The target is an Hsp20/alpha crystallin family protein from Symbiobacterium.

Target sequence: MTKGHHEPPAQRAGPPVDLVRRGDRLVLLASLPGVKPSDLRVSIVGDRQVLLEGTVAYRHPLPRENLSLNERTYGPFSRTVQLPLPVDAGAVAVSFQDGVLAVDMRVRAEAVRLSWQSKEVWGGDRPR

Starting minibinder: GRYDFGPIEFKGQTFFVLAPPKTEKTAEKVVDLYDPLGNKLVARLKVTFIYDENGNLSSTFEEL

A model of the two together, with the target as the first chain:
């Protein structure tokens, strides 16, 4: 009896995120409504990944089994966000307000210069 | 390398601070807590960080 494939255990989709950049600043915004800060861990892995871990808990007094429409994902989550440029983990500010996590990071100076030079390189020299 | 930012509860607010590398097992550092926009110093703490055998971080602090 085959009724379709048995999927692997449901993946916890990570929170929706934005990345925004201005100059040497790179900011990750993550929507984490209902997540307690004490249940949230933020890590920089290497210099180009942000790892977000935590738990989305069902907290409403009405029983969870009474949900008739369920688009929110509850339970533990883990999300790795690949950064487009390397960052300096020593220059990171993390805040959590109104259910939005902001990870404000500084792009490493050498990567900023290389990005600039790549854009200009079609007519320039490379130092030895 | 891995750099972990964990919460510290201070006067009903949660602040995220850089934890020491796990190789240190125990570390003390002075941490300045700022409001979410980073403009106003809220407190200066001496924080003691401890990693357990499973790598779980705990901390205690003393306001300076």

Nothing here was measured in a lab: the structures are computed, and each effect is called from a prediction.

For the Glu9→Val + Thr14→Val variant, predicted affinity holds steady. Binder position 9 makes no lasting target contact with either side chain, and Val14 rests against the target's Pro37 as the similarly shaped threonine does, so its hydroxyl seems dispensable. The starting sequence remains the working design.

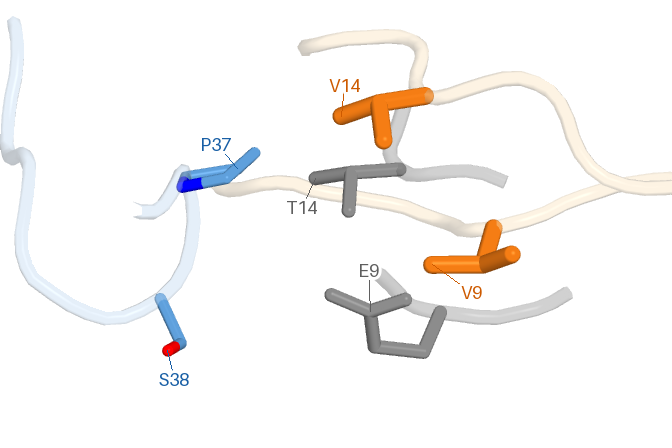
Thr14→Val and Glu9→Val with the target's Pro37 and Ser38; old side chains are gray, new ones orange and target residues blue. In every panel, a dashed line is a polar contact in that particular model; a bond that most other predictions lack is treated as absent in the text.

Under Asp4→Leu, predicted binding is worse. Asp4, in the binder's first strand, hydrogen-bonds to the target's Ser43. A leucine side chain cannot do that, which may be why the variant has no reliable placement on the target. Asp4 stays.

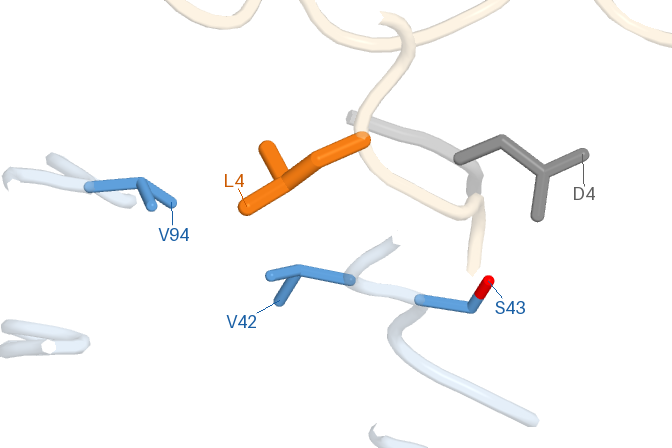
Asp4→Leu laid onto the earlier pose, with the target's Val42, Ser43 and Val94.

Pro7→Val + Phe16→Tyr retains the working design's predicted affinity. Val7 keeps proline's contact with the target's Pro37 but loses Ser38. In the binder's second strand, Phe16 lies against the target's Leu40 and Val94, whereas the more polar tyrosine meets Val94, Ser95 and Phe96. Contacts are traded without evident gain, and neither substitution is kept.

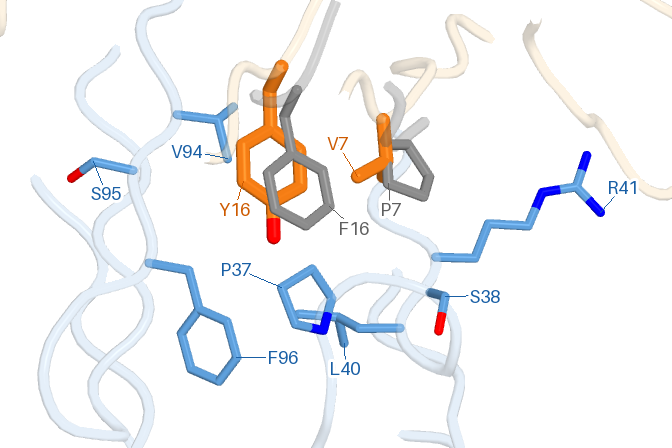
Phe16→Tyr and Pro7→Val with the target's Pro37, Ser38, Leu40 and Val94 to Phe96.

For Tyr3→Val + Leu18→Ala, computed affinity is about the same. Val3 no longer packs against the target's Ile44, but keeps the backbone hydrogen bond to it and the contact with Ala89. Ala18 gives up leucine's marginal contact with that same alanine. Backbone pairing may matter more than bulk at position 3. The working design is unchanged.

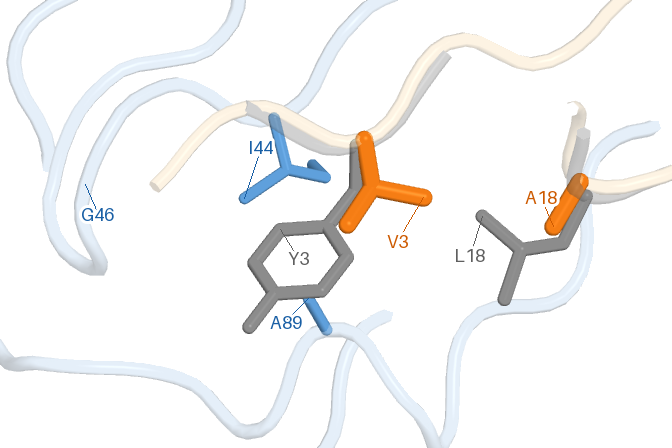
Tyr3→Val and Leu18→Ala with the target's Ile44, Gly46 and Ala89.

Under Tyr3→Phe + Thr14→Ile, modelled binding is essentially unaffected. Phe3 behaves like the valine before it, and Ile14 still meets the target's Pro37. The binder's Phe5 and Phe16 pick up the target's Ile44 and Val42 respectively, yet this extra nonpolar contact brings no clear benefit. The pair is set aside.

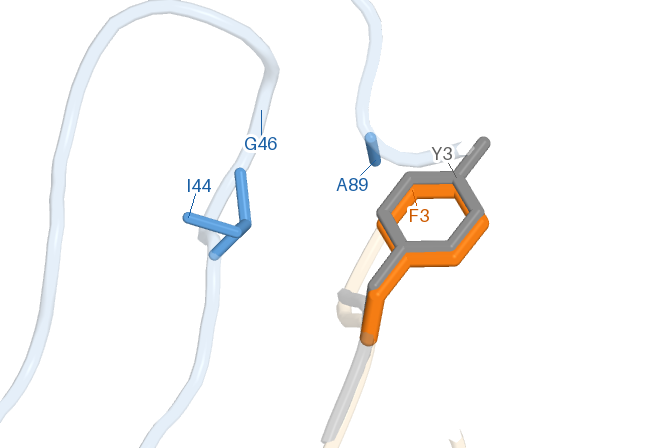
Tyr3→Phe with the target's Ile44, Gly46 and Ala89.

Leu18→Asp lowers predicted affinity relative to the working design. The original leucine only grazes the target's Ala89, yet the variant's docking becomes uncertain. Since alanine was tolerated here, lost bulk is an unlikely cause. A charge may be costly in nonpolar surroundings, or aspartate may unsettle the binder's second strand. Leu18 stays.

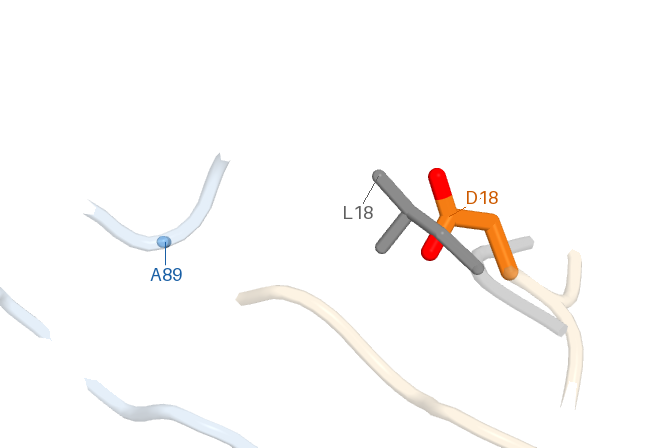
Leu18→Asp with the target's Ala89.

For the Asn39→Asp variant, predicted affinity improves. Asn39, in the binder's fourth strand, has no regular target contact, while aspartate just reaches the target's oppositely charged Arg22. The whole binder also shifts: its Gln13 now packs against and hydrogen-bonds to the target's Gln97, its Phe5 exchanges Val94 for Ile44, and its Pro7 leaves Pro37. The gain may owe as much to this repositioning as to charge attraction. Asp39 enters the working design.

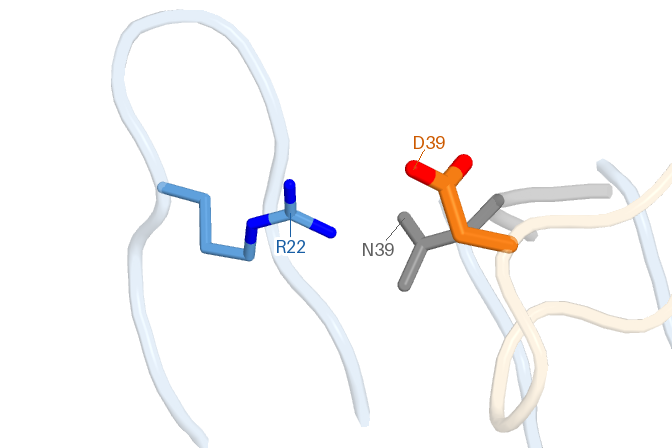
Asn39→Asp with the target's Arg22, the old binder laid onto the new pose.

Under Gly1→Tyr + Phe5→Met, predicted binding is far worse. In the working design, the backbones of Gly1 and Phe5 hydrogen-bond to the target's Gly46 and Val42, and the Phe5 ring sits among the target's Val42, Ile44 and Val92. The variant finds no convincing pose. Flexible methionine may fill that hydrophobic site poorly, or tyrosine may crowd the start of the chain; this round cannot separate the two. Both are dropped.

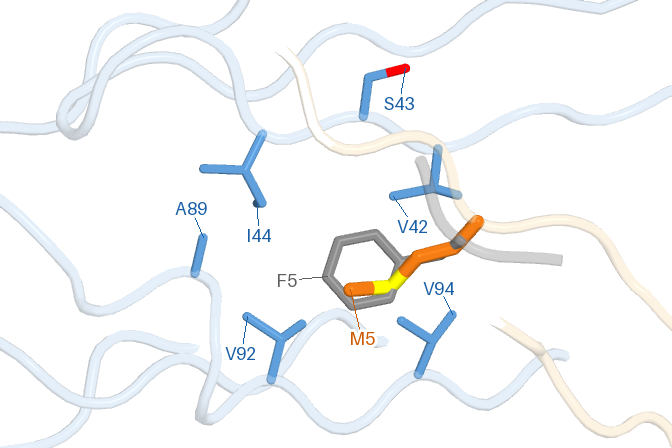
Phe5→Met with the target's Val42, Ile44, Val92 and Val94.

Glu9→Met + Gln13→Leu diminishes computed affinity. Met9 gains only a glancing contact with the target's Pro37. Leu13 still touches the target's Gln97 but cannot make glutamine's hydrogen bond. Farther away, the binder's Asp35 loses its hydrogen bond to the target's Ser95, and its Pro36 comes away from Ala93 and Ala102. These losses plausibly outweigh Phe5 regaining the target's Val94, though neither substitution can be blamed alone. The working design stands.

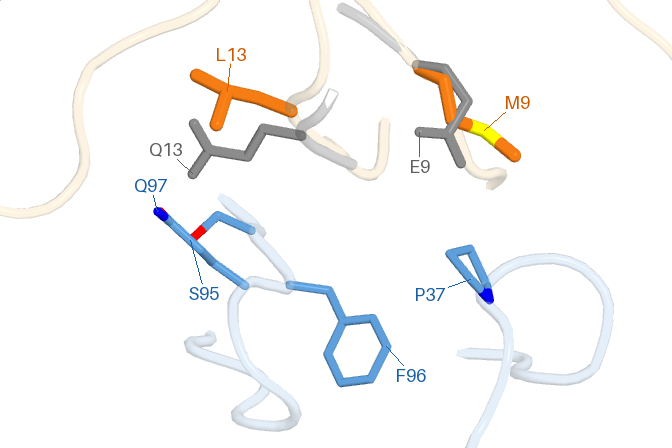
Gln13→Leu and Glu9→Met with the target's Pro37, Ser95, Phe96 and Gln97.

For Arg2→Ile + Asp4→Pro, predicted affinity declines sharply. The binder's Arg2 and Asp4 both hydrogen-bond to the target's Ser43, and Arg2 forms a salt bridge with Glu53. The new side chains can do none of this, and the complex is no longer modelled with confidence. Proline also lacks a backbone NH and tends to distort strands, making it a likely contributor. Neither substitution is kept.

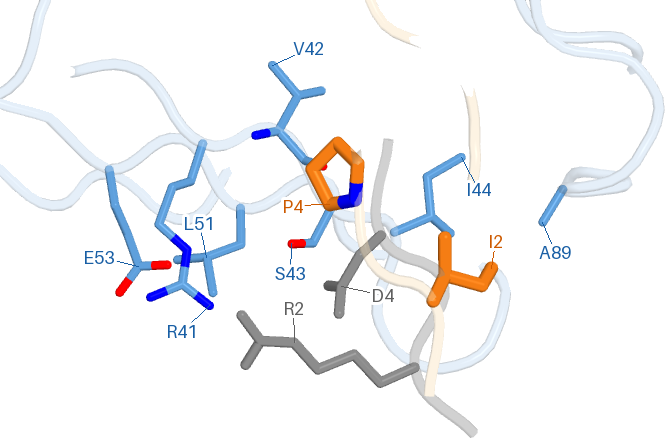
Arg2→Ile and Asp4→Pro laid onto the earlier pose, with the target's Arg41, Ser43 and Glu53.

Under Arg2→Trp + Tyr51→Arg, predicted binding is better. Despite its polar bonds, the binder's Arg2 sits near the like charge of the target's Arg41. Tryptophan removes that repulsion and spreads its ring over the target's Ser43, Val45 and Leu51, so nonpolar cover may suit this spot more than a salt bridge. Binder position 51 stays clear of the target either way, which makes Trp2 the likelier cause, although it is not tested alone. Both are carried forward.

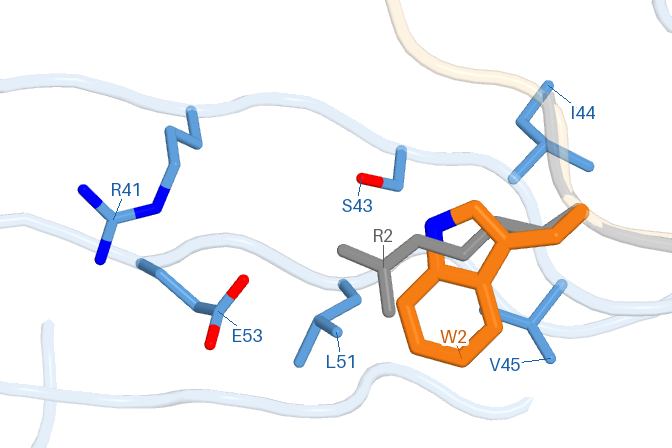
Arg2→Trp with the target's Arg41, Ser43, Val45, Leu51 and Glu53.

Pro36→Val raises predicted affinity over the working design. In this binder loop, valine keeps proline's contacts with the target's Ala93, Ala102 and Asp104 and adds a backbone hydrogen bond to Ser95, replacing the bond from the binder's Asp35. The likely reason is that valine supplies the backbone NH that proline lacks while remaining compact and nonpolar. Val36 is adopted.

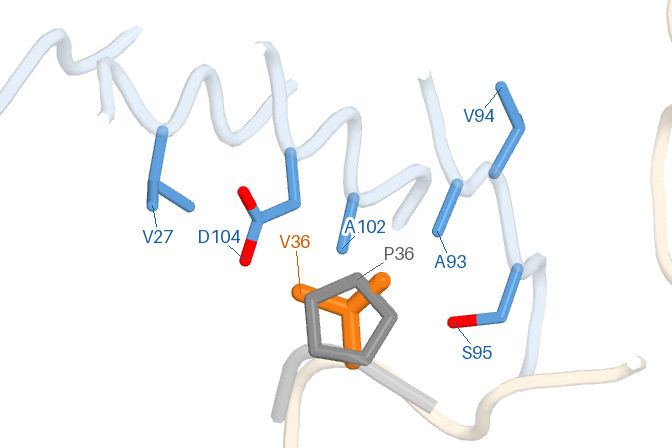
Pro36→Val with the target's Ala93, Ser95, Ala102 and Asp104.

For the Tyr34→Val variant, modelled affinity holds steady. Both side chains, in the binder's third strand, lie against the target's Ala93, so a ring appears optional. The binder's Val36 adds contact with the target's Val94 and its Asp39 forms a salt bridge with Arg22, without a net gain. The working design keeps Tyr34.

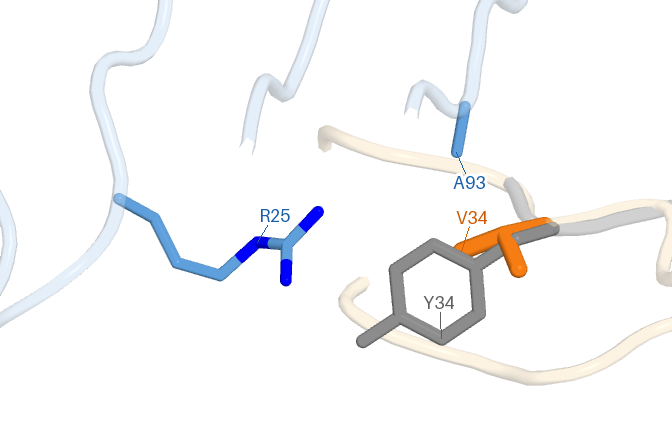
Tyr34→Val with the target's Arg25 and Ala93.

Under Asp4→Arg, predicted binding is much worse. Aspartate's hydrogen bond to the target's Ser43 is again at stake, and no dependable pose emerges. Taken with leucine and proline, this suggests that the site favors a short hydrogen-bond acceptor. Repulsion from the target's nearby Arg41 could add to the cost. Asp4 stays.

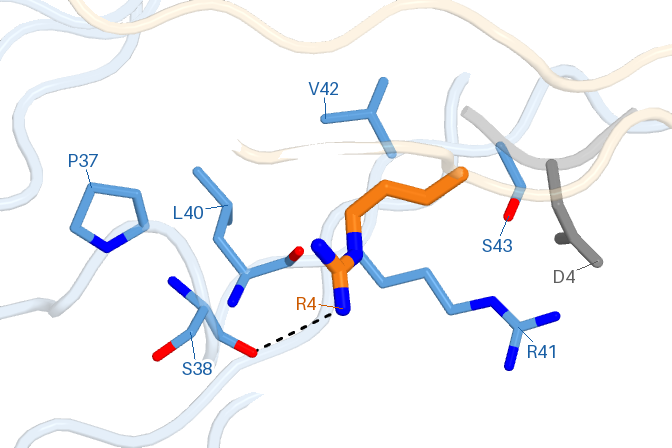
Asp4→Arg with the target's Arg41, Val42 and Ser43.

Tyr34→His greatly reduces predicted affinity. Tyrosine's contact with the target's Ala93 gives way to a complex too uncertain to interpret. Valine was tolerated, so smaller size is not a sufficient explanation. Histidine's polarity may suit the spot poorly, but the contacts do not account for so large a drop. It is discarded.

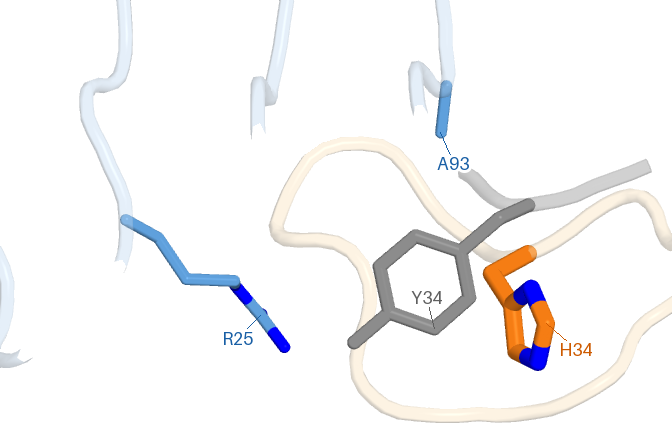
Tyr34→His laid onto the earlier pose, with the target's Arg25 and Ala93.

For the Thr23→Ser variant, computed affinity is about the same. This is a conservative change in a binder loop that makes no sustained contact with the target before or after. The working design retains Thr23.

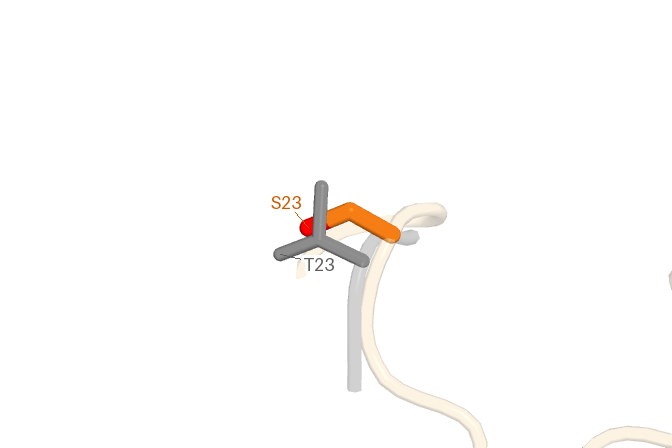
Thr23→Ser, with no target residue close enough to be drawn.

Under Ala19→Leu + Tyr34→Trp, predicted binding is better. Trp34 lies against the target's Ala93, offering a broader nonpolar face than tyrosine. Binder loop position 19 stays off the target, though leucine could help the binder's own fold, so the credit cannot be assigned. The binder's Pro7 regains the target's Pro37, while its Gln13 loses the hydrogen bond to Gln97, suggesting that this bond is not essential. Both substitutions are kept.

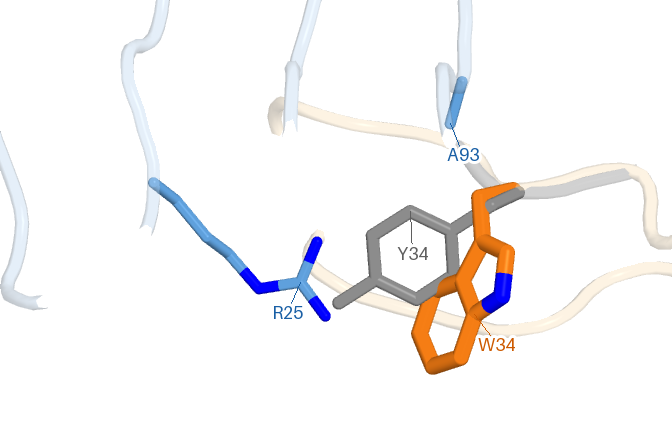
Tyr34→Trp with the target's Arg25 and Ala93.

That variant is the best overall, with a confidently modelled interface and far better predicted binding than the start. It carries Arg2→Trp + Ala19→Leu + Tyr34→Trp + Pro36→Val + Asn39→Asp + Tyr51→Arg.

Final minibinder: GWYDFGPIEFKGQTFFVLLPPKTEKTAEKVVDLWDVLGDKLVARLKVTFIRDENGNLSSTFEEL

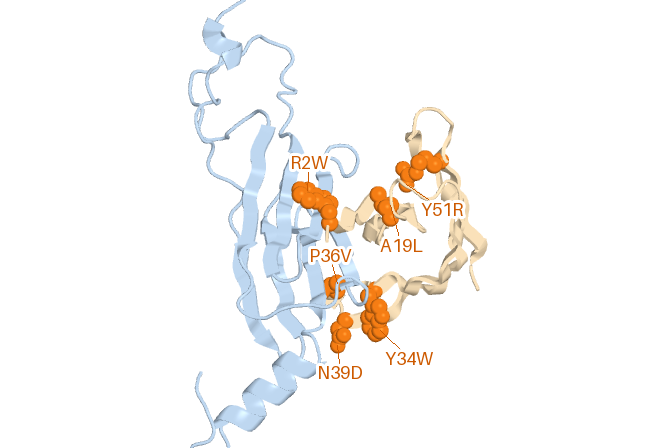
The final complex, target in pale blue and binder in pale orange, with side chains that differ from the start as orange spheres.

The predictions favor a binder that pairs backbone to backbone with two stretches of this target and covers the nonpolar surface between them. Binder Gly1, Tyr3 and Phe5 bond to the target's Gly46, Ile44 and Val42, while binder Thr14, Phe16 and Val36 bond to the target's Phe96, Val94 and Ser95. Phe5 packs against the target's Val42, Ile44 and Val92, and Phe16 against Pro37, Leu40, Val42, Val94 and Leu101. The binder's Leu37, never varied, covers the target's Leu29, Val100 and Ala102.

The favored binder side chains are a large aromatic at position 2 over the target's Val45 and Leu51, aspartate at 4 for Ser43, a largely nonpolar residue at 34 against Ala93, a compact nonpolar residue with a free backbone NH at 36, and an acid at 39 near Arg22. Positions 3 and 14 accept several uncharged side chains. The predictions argue against replacing Asp4, placing aspartate at 18 or histidine at 34, and, less certainly because they come from paired substitutions, disturbing Gly1 and Phe5 or putting proline in the middle of the paired first strand.